The starting design is a nanobody modelled against the strands and loops of a DUF11 domain-containing protein from Alcanivoracaceae, touching it with all three CDRs and part of the framework. Nothing is measured in a lab: the structures are computed, and every effect is judged from a prediction.

Target sequence: MSIRQTIQRLAHTLLISLSFLVLSAQASPAVSIAVMAEKEIVELDDQGREILRRVTAQDAEPGDVIFYTINYQNDGSSSARDIVLDNPVPEGTRLVDDSAWGDQAEIQLPTVNAEEDQAQVVRWLISEIPAGTDGAVGFSVVVL

Starting nanobody, numbered sequentially rather than by an antibody scheme: EVQLVESGGGLVQAGGSLRLSCVASGILFGRYAMAWYRQPPGNERDWVATILGSSEVYADSVKGRFTVSRDNAKNTLYLQMNSLEPEDTATYYCWDYSRDIWGQGTLVTVSS

In the framework, Y37 hydrogen-bonds to the backbone of target P62, W47 lies against target P62, G63, V142 and L144, and D60 forms a salt bridge with target R94. CDR2 meets target F67, R94 and V142 and hydrogen-bonds to the target backbone at G63 and D97. CDR1 and CDR3 converge on target V42 and E50.

Each step makes two substitutions in the template, the best design so far. Both are dropped unless the variant is predicted to improve on it.

Step 1. Predicted binding strength for the Y32R/T50V variant is far lower than for the template, and no reliable pose emerges. Binder Y32 normally touches target V42 and L52 and hydrogen-bonds to target E50, while binder T50 bonds to the backbone of target G63. Valine keeps threonine's shape without its hydroxyl, a plausible cost, though either substitution could be responsible.

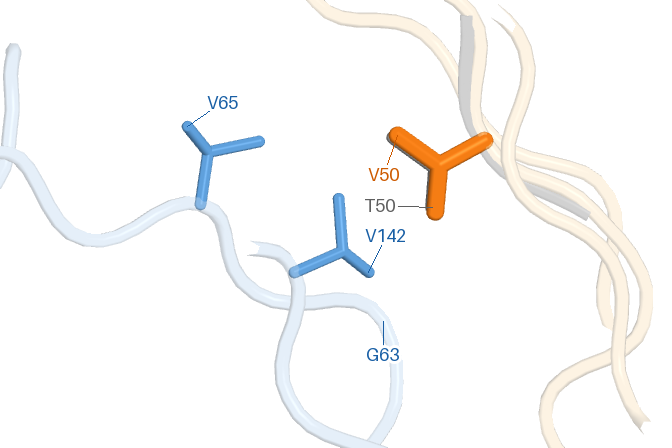
T50V laid onto the template's pose, with the old side chain gray, the new one orange and target G63, V65 and V142 blue. In every panel, a dashed line is a polar contact in that particular model; a bond that most other predictions lack is treated as absent in the text.

Step 2. Introducing Y32W and V57W sharply lowers predicted affinity and leaves the binder's placement uncertain. In the template, V57 rests against target R94 and V142. Tryptophan may be too bulky there, or may fail to replace the bond from binder Y32 to target E50.

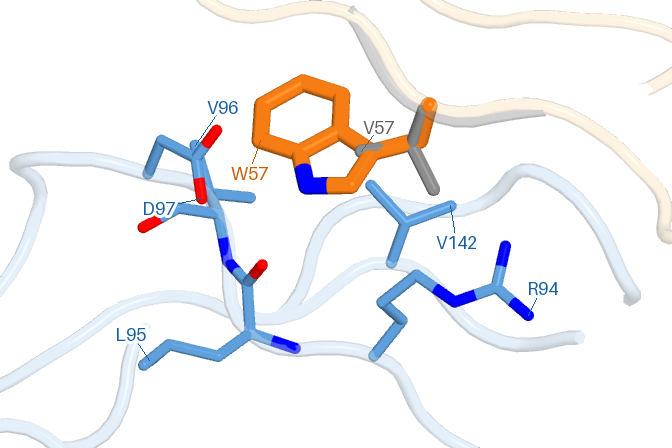
V57W laid onto the template's pose, near target R94, V96 and V142.

Step 3. As a variant of the template, I27N/R99Y is predicted to be a weaker binder. Binder position 27 loses its contact with target E50. The new tyrosine still touches target V42 and hydrogen-bonds to target E50, but cannot form arginine's salt bridge, which may matter beside this acidic residue.

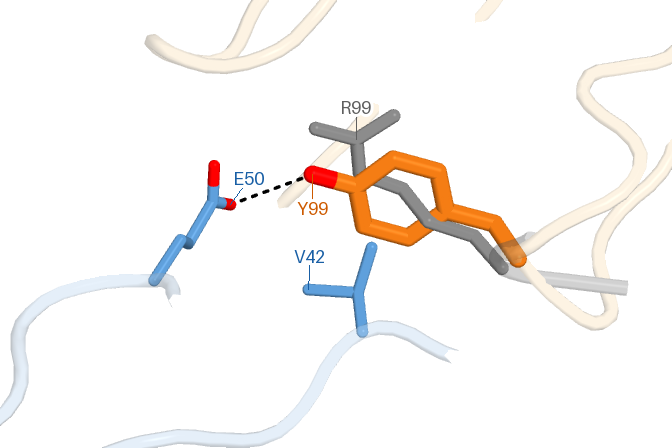
R99Y beside target V42 and E50.

Step 4. Variant V57I/S98N, modelled against the target, shows essentially no change in affinity, so the template stays. Isoleucine keeps valine's contacts with target R94 and V142. Asparagine preserves the backbone pairing with target V42, trading contact with target I41 for target L52 and a hydrogen bond to the backbone of target E40. Both seem tolerated.

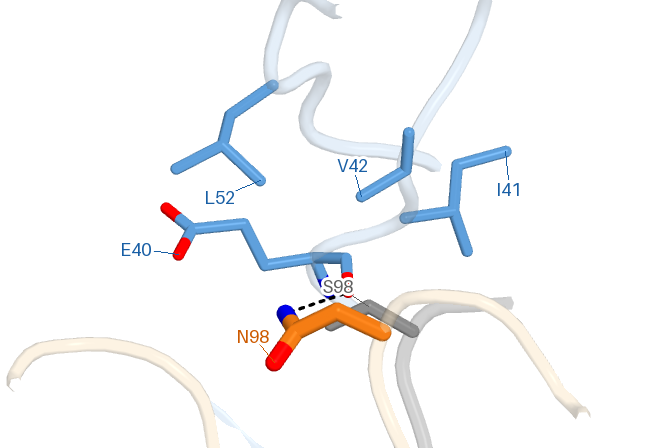
S98N among target E40, I41, V42 and L52.

Step 5. Binding for the T50W/L52H variant is predicted to be much weaker than for the template, with no dependable pose. Binder T50 sits against target G63 and V142, where tryptophan may not fit. Histidine also puts a polar ring where binder L52 meets the hydrophobic target F67.

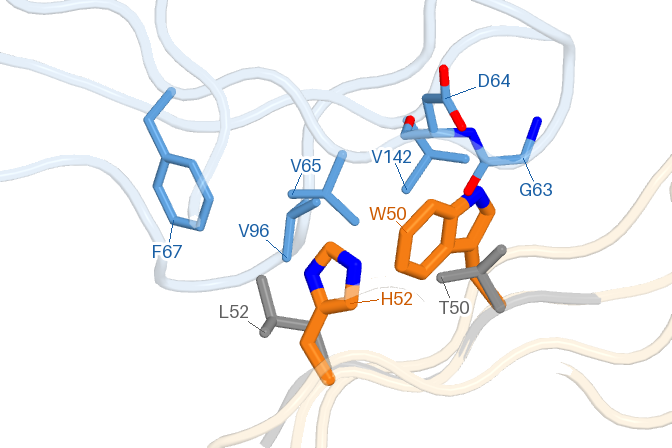
T50W and L52H laid onto the template's pose, near target G63, F67 and V142.

Step 6. Introducing T50N and S98T greatly lowers predicted affinity, and the binder cannot be placed with confidence. Asparagine is polar but may lack the geometry for threonine's bond to target G63. A branched side chain at binder position 98 could also disturb the backbone pairing with target V42.

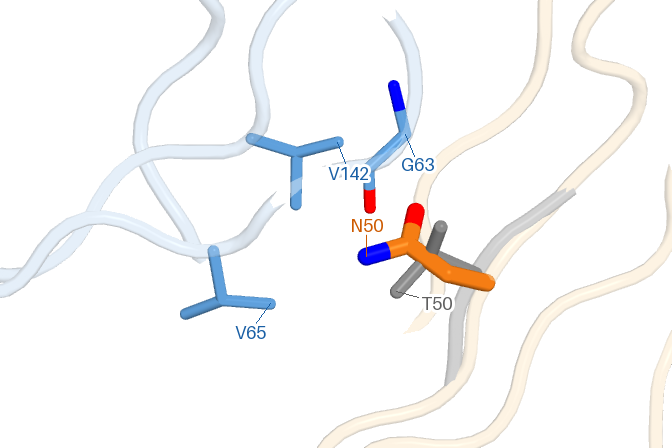
T50N laid onto the template's pose, beside target G63, V65 and V142.

Step 7. T50I/S98N is expected to be a far weaker binder than the template, again without a trustworthy pose. Since S98N is tolerated in step 4, suspicion falls on T50I, which adds bulk and removes the hydroxyl next to target G63.

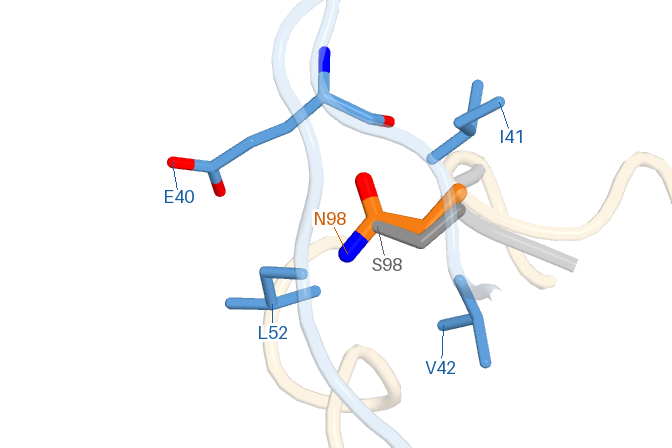
S98N laid onto the template's pose, near target E40, I41, V42 and L52.

Step 8. Variant Y97L/S98L shows a gain in predicted affinity and becomes the template. Where serine touches target I41, binder L98 spreads across target E40, I41, V42 and L52. Binder L97 gives up tyrosine's packing against target K39 and D64 and only grazes the target. Elsewhere, binder L52 and S55 gain packing against target V96 and D97, respectively. Better cover of the hydrophobic patch around target V42 is a likely reason, though the two substitutions are not tested apart.

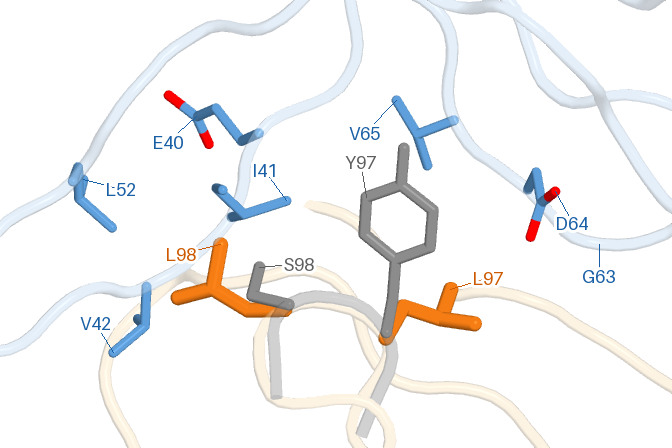
Y97L and S98L with target E40, I41, V42, L52 and D64.

Step 9. Computed binding strength for the I27R/A33M variant is lower than for the template. Binder R27 finds no stable partner, although isoleucine there brushes target E50. Methionine reaches target V65 and F67, where alanine only skims the valine. Binder F29 gains target E50, but packing is lost between binder Y32 and target L52 and between binder S55 and target D97, so the larger residues may unsettle their neighbors.

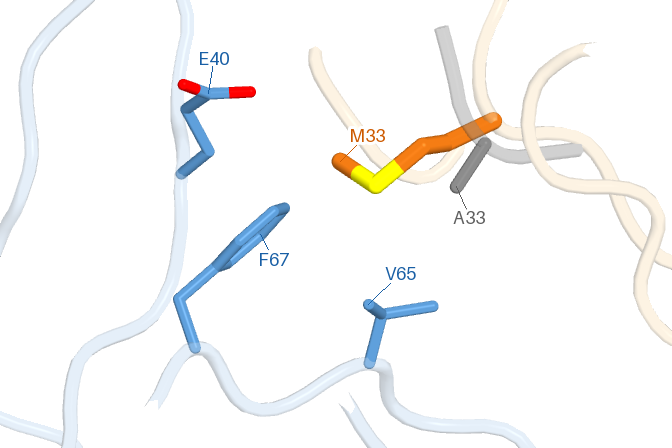
A33M near target E40, V65 and F67.

Step 10. Introducing V57T and R99L lowers expected affinity steeply, leaving no credible pose. Threonine brings a hydroxyl to a position facing the nonpolar target V142, and leucine removes the salt bridge to target E50. Either could account for the drop.

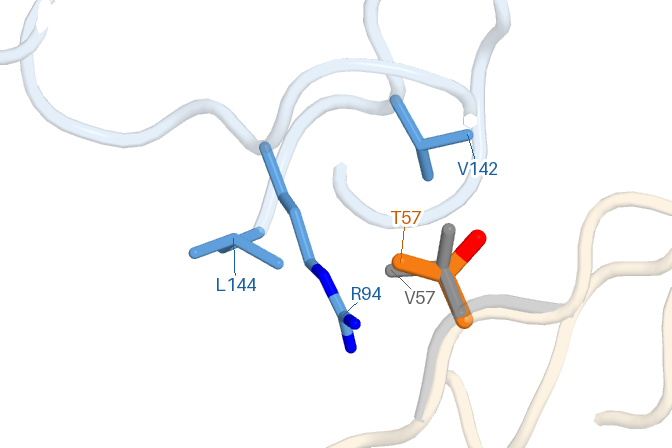
V57T laid onto the template's pose, near target R94, V142 and L144.

Step 11. As a variant of the template, L97F/R99K is predicted to be a much weaker binder. Phenylalanine presses on target G63 and D64, which leucine hardly reaches. Lysine keeps the salt bridge to target E50 but loses arginine's contact with target V42. The pose shifts, and binder L98 comes away from target E40 and I41, so preserving the charge seems insufficient in this pairing.

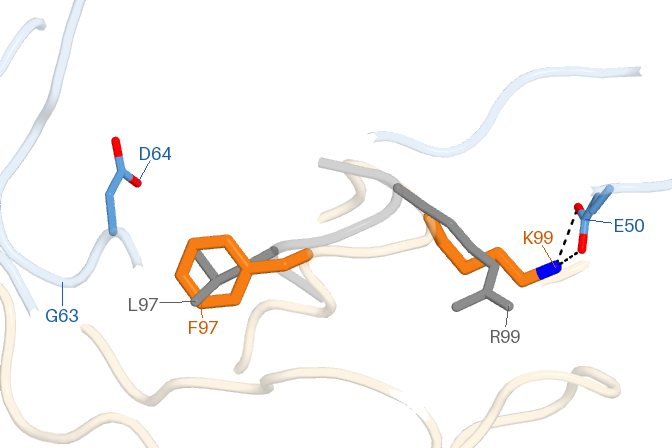
L97F and R99K near target E50, G63 and D64, with the template laid onto the variant's pose.

Step 12. Variant S55P/L97D shows a large loss in computed affinity, and its placement is unreliable. Proline has neither a hydroxyl nor a backbone NH to maintain binder S55's bond to target D97. Aspartate at binder position 97 would sit near target D64, where like charges may repel.

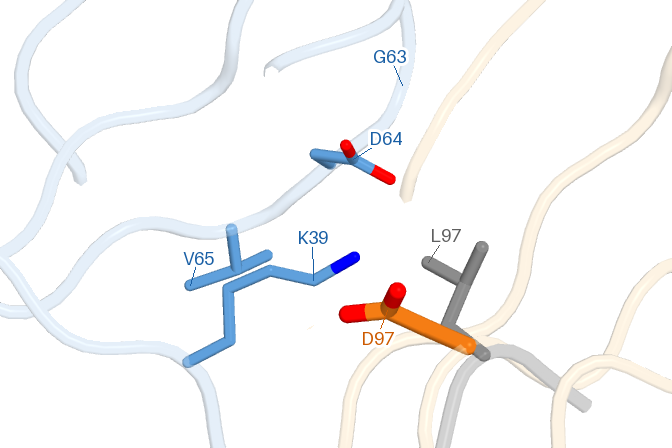
L97D near target K39, G63, D64 and V65.

Step 13. Predicted binding for the L52M/L97F variant is far weaker than for the template. Methionine adds target V65 and F67 to leucine's contact with target V96, and phenylalanine settles against target D64 and V65. These extra contacts do not explain the result, although L97F is shared with step 11.

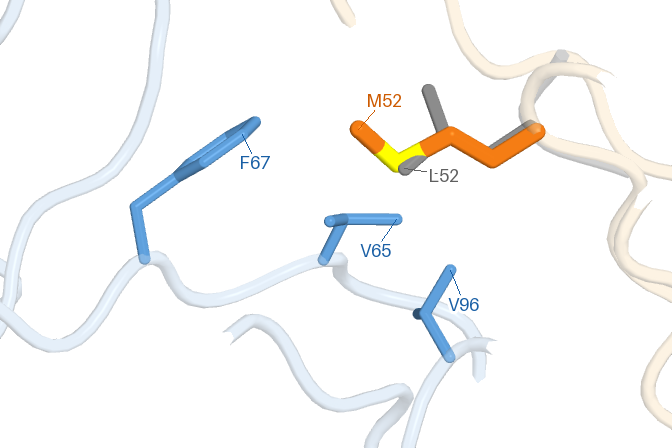
Binder L52M with target V65, F67 and V96.

Step 14. Introducing Y32G and T50A strongly lowers modelled affinity, with no convincing pose. Glycine removes the ring that touches target L52, and alanine removes the hydroxyl beside target G63. Going smaller at these two positions fares no better than the earlier replacements.

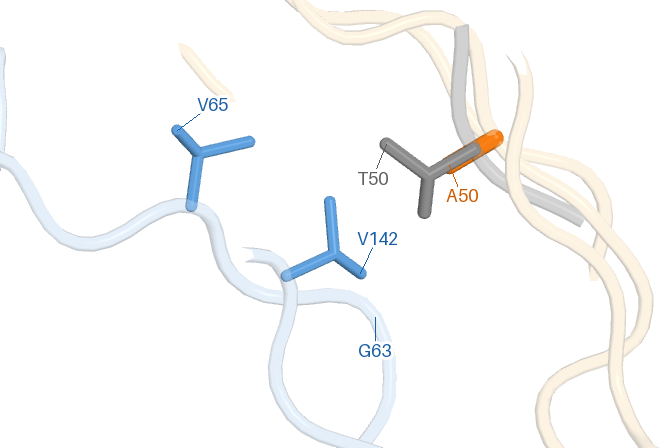
T50A laid onto the template's pose, beside target G63, V65 and V142.

Step 15. L52P/S55G is predicted to be a far weaker binder than the template, and its position on the target is unresolved. The side chains that meet target V96 and D97 are both replaced. Rigid proline and flexible glycine may also reshape CDR2.

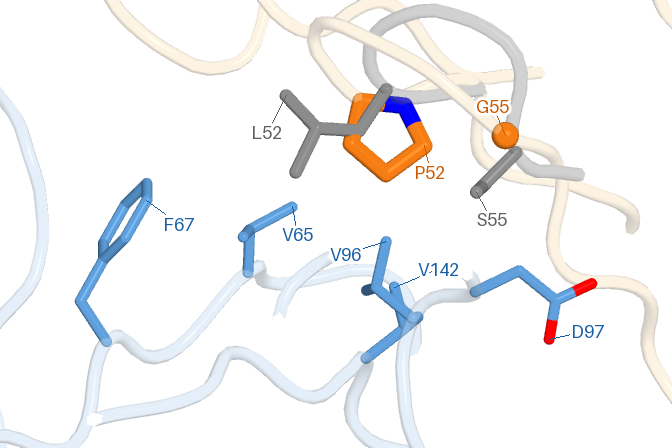
Binder L52P and S55G near target V65, F67, V96 and D97.

Step 16. Variant L52I/D100K shows a gain in modelled affinity and becomes the template. Binder I52 keeps target V96 and adds target V65, while binder K100 lightly touches target I41, where aspartate has no steady contact. Binder S55 gains packing against target V96, and binder L97 against target D64. Isoleucine may fit the two valines better, and the charge reversal may suit a site rich in acidic residues, but their contributions cannot be separated.

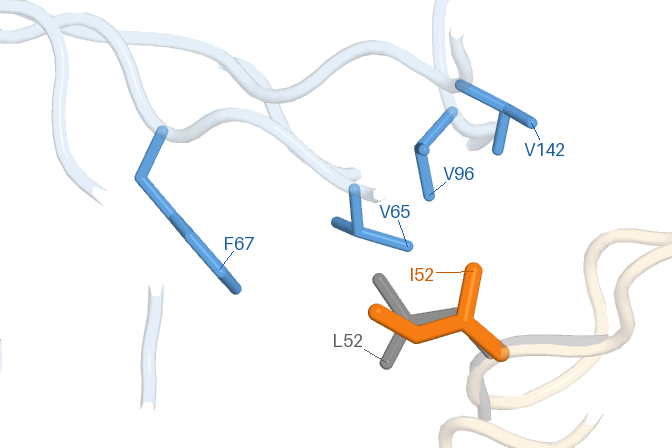
Binder L52I among target V65, F67, V96 and V142.

Step 17. Expected binding strength for the I52V/S55G variant is far lower than for the template. Valine still contacts target V65 and V96. Glycine loses serine's hydrogen bond to target D97 and most of its contact with target V96 and D97. That loss is the likelier cause, and new bonds from binder Y58 and D60 to target R94 do not make up for it.

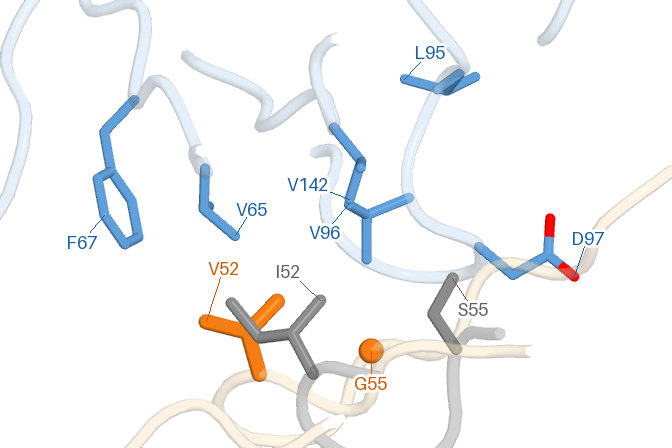
I52V and S55G with target V65, V96 and D97.

Step 18. Introducing R31T and A33F greatly lowers predicted affinity. Threonine loses arginine's faint contact with target L52. Phenylalanine reaches target F67, beyond alanine's light touch on target V65, while binder S55 leaves target V96. As in step 9, bulk at binder position 33 may disturb CDR2.

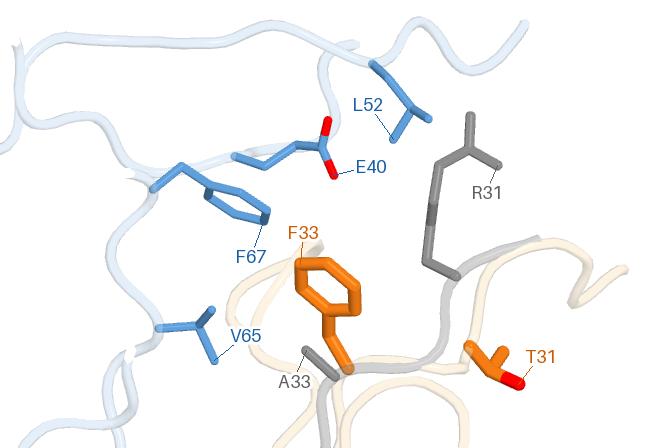
R31T and A33F near target E40, L52, V65 and F67.

The best design overall is the template from step 16. It carries L52I, Y97L, S98L and D100K, has a confidently modelled interface, and is predicted to bind far better than the starting nanobody.

Final sequence: EVQLVESGGGLVQAGGSLRLSCVASGILFGRYAMAWYRQPPGNERDWVATIIGSSEVYADSVKGRFTVSRDNAKNTLYLQMNSLEPEDTATYYCWDLLRKIWGQGTLVTVSS

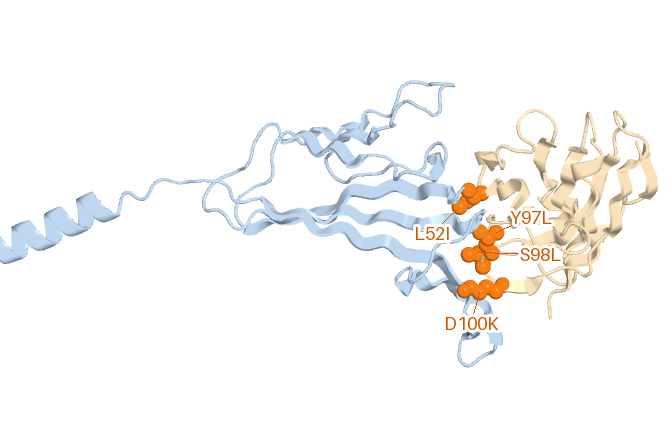
The final complex, with the target pale blue, the binder pale orange and the side chains that differ from the start as orange spheres.

Against this target, the predictions favor medium-sized aliphatic side chains around a few polar anchors. On the binder, that means isoleucine at 52 against target V65 and V96, valine or isoleucine at 57 against target R94 and V142, leucine at 97 beside target D64 and V65, and leucine at 98 over target E40, V42 and L52, with its backbone paired to target V42. Lysine at binder position 100 may help, though it makes little contact.

The favored anchors are the binder's small hydroxyl residues T50 and S55, bonded to the target backbone at G63 and D97, and binder R99, which both touches target V42 and forms a salt bridge with target E50. Framework Y37 and W47 hold the region around target P62 in both the starting and final models, though neither is varied.

The predictions disfavor variants that replace binder Y32, T50, S55 or R99, enlarge binder A33, or put phenylalanine or aspartate at binder position 97. Because substitutions come in pairs, each single-position preference is an inference. Added contacts alone are a poor guide, since several variants gain them and are still predicted to bind more weakly.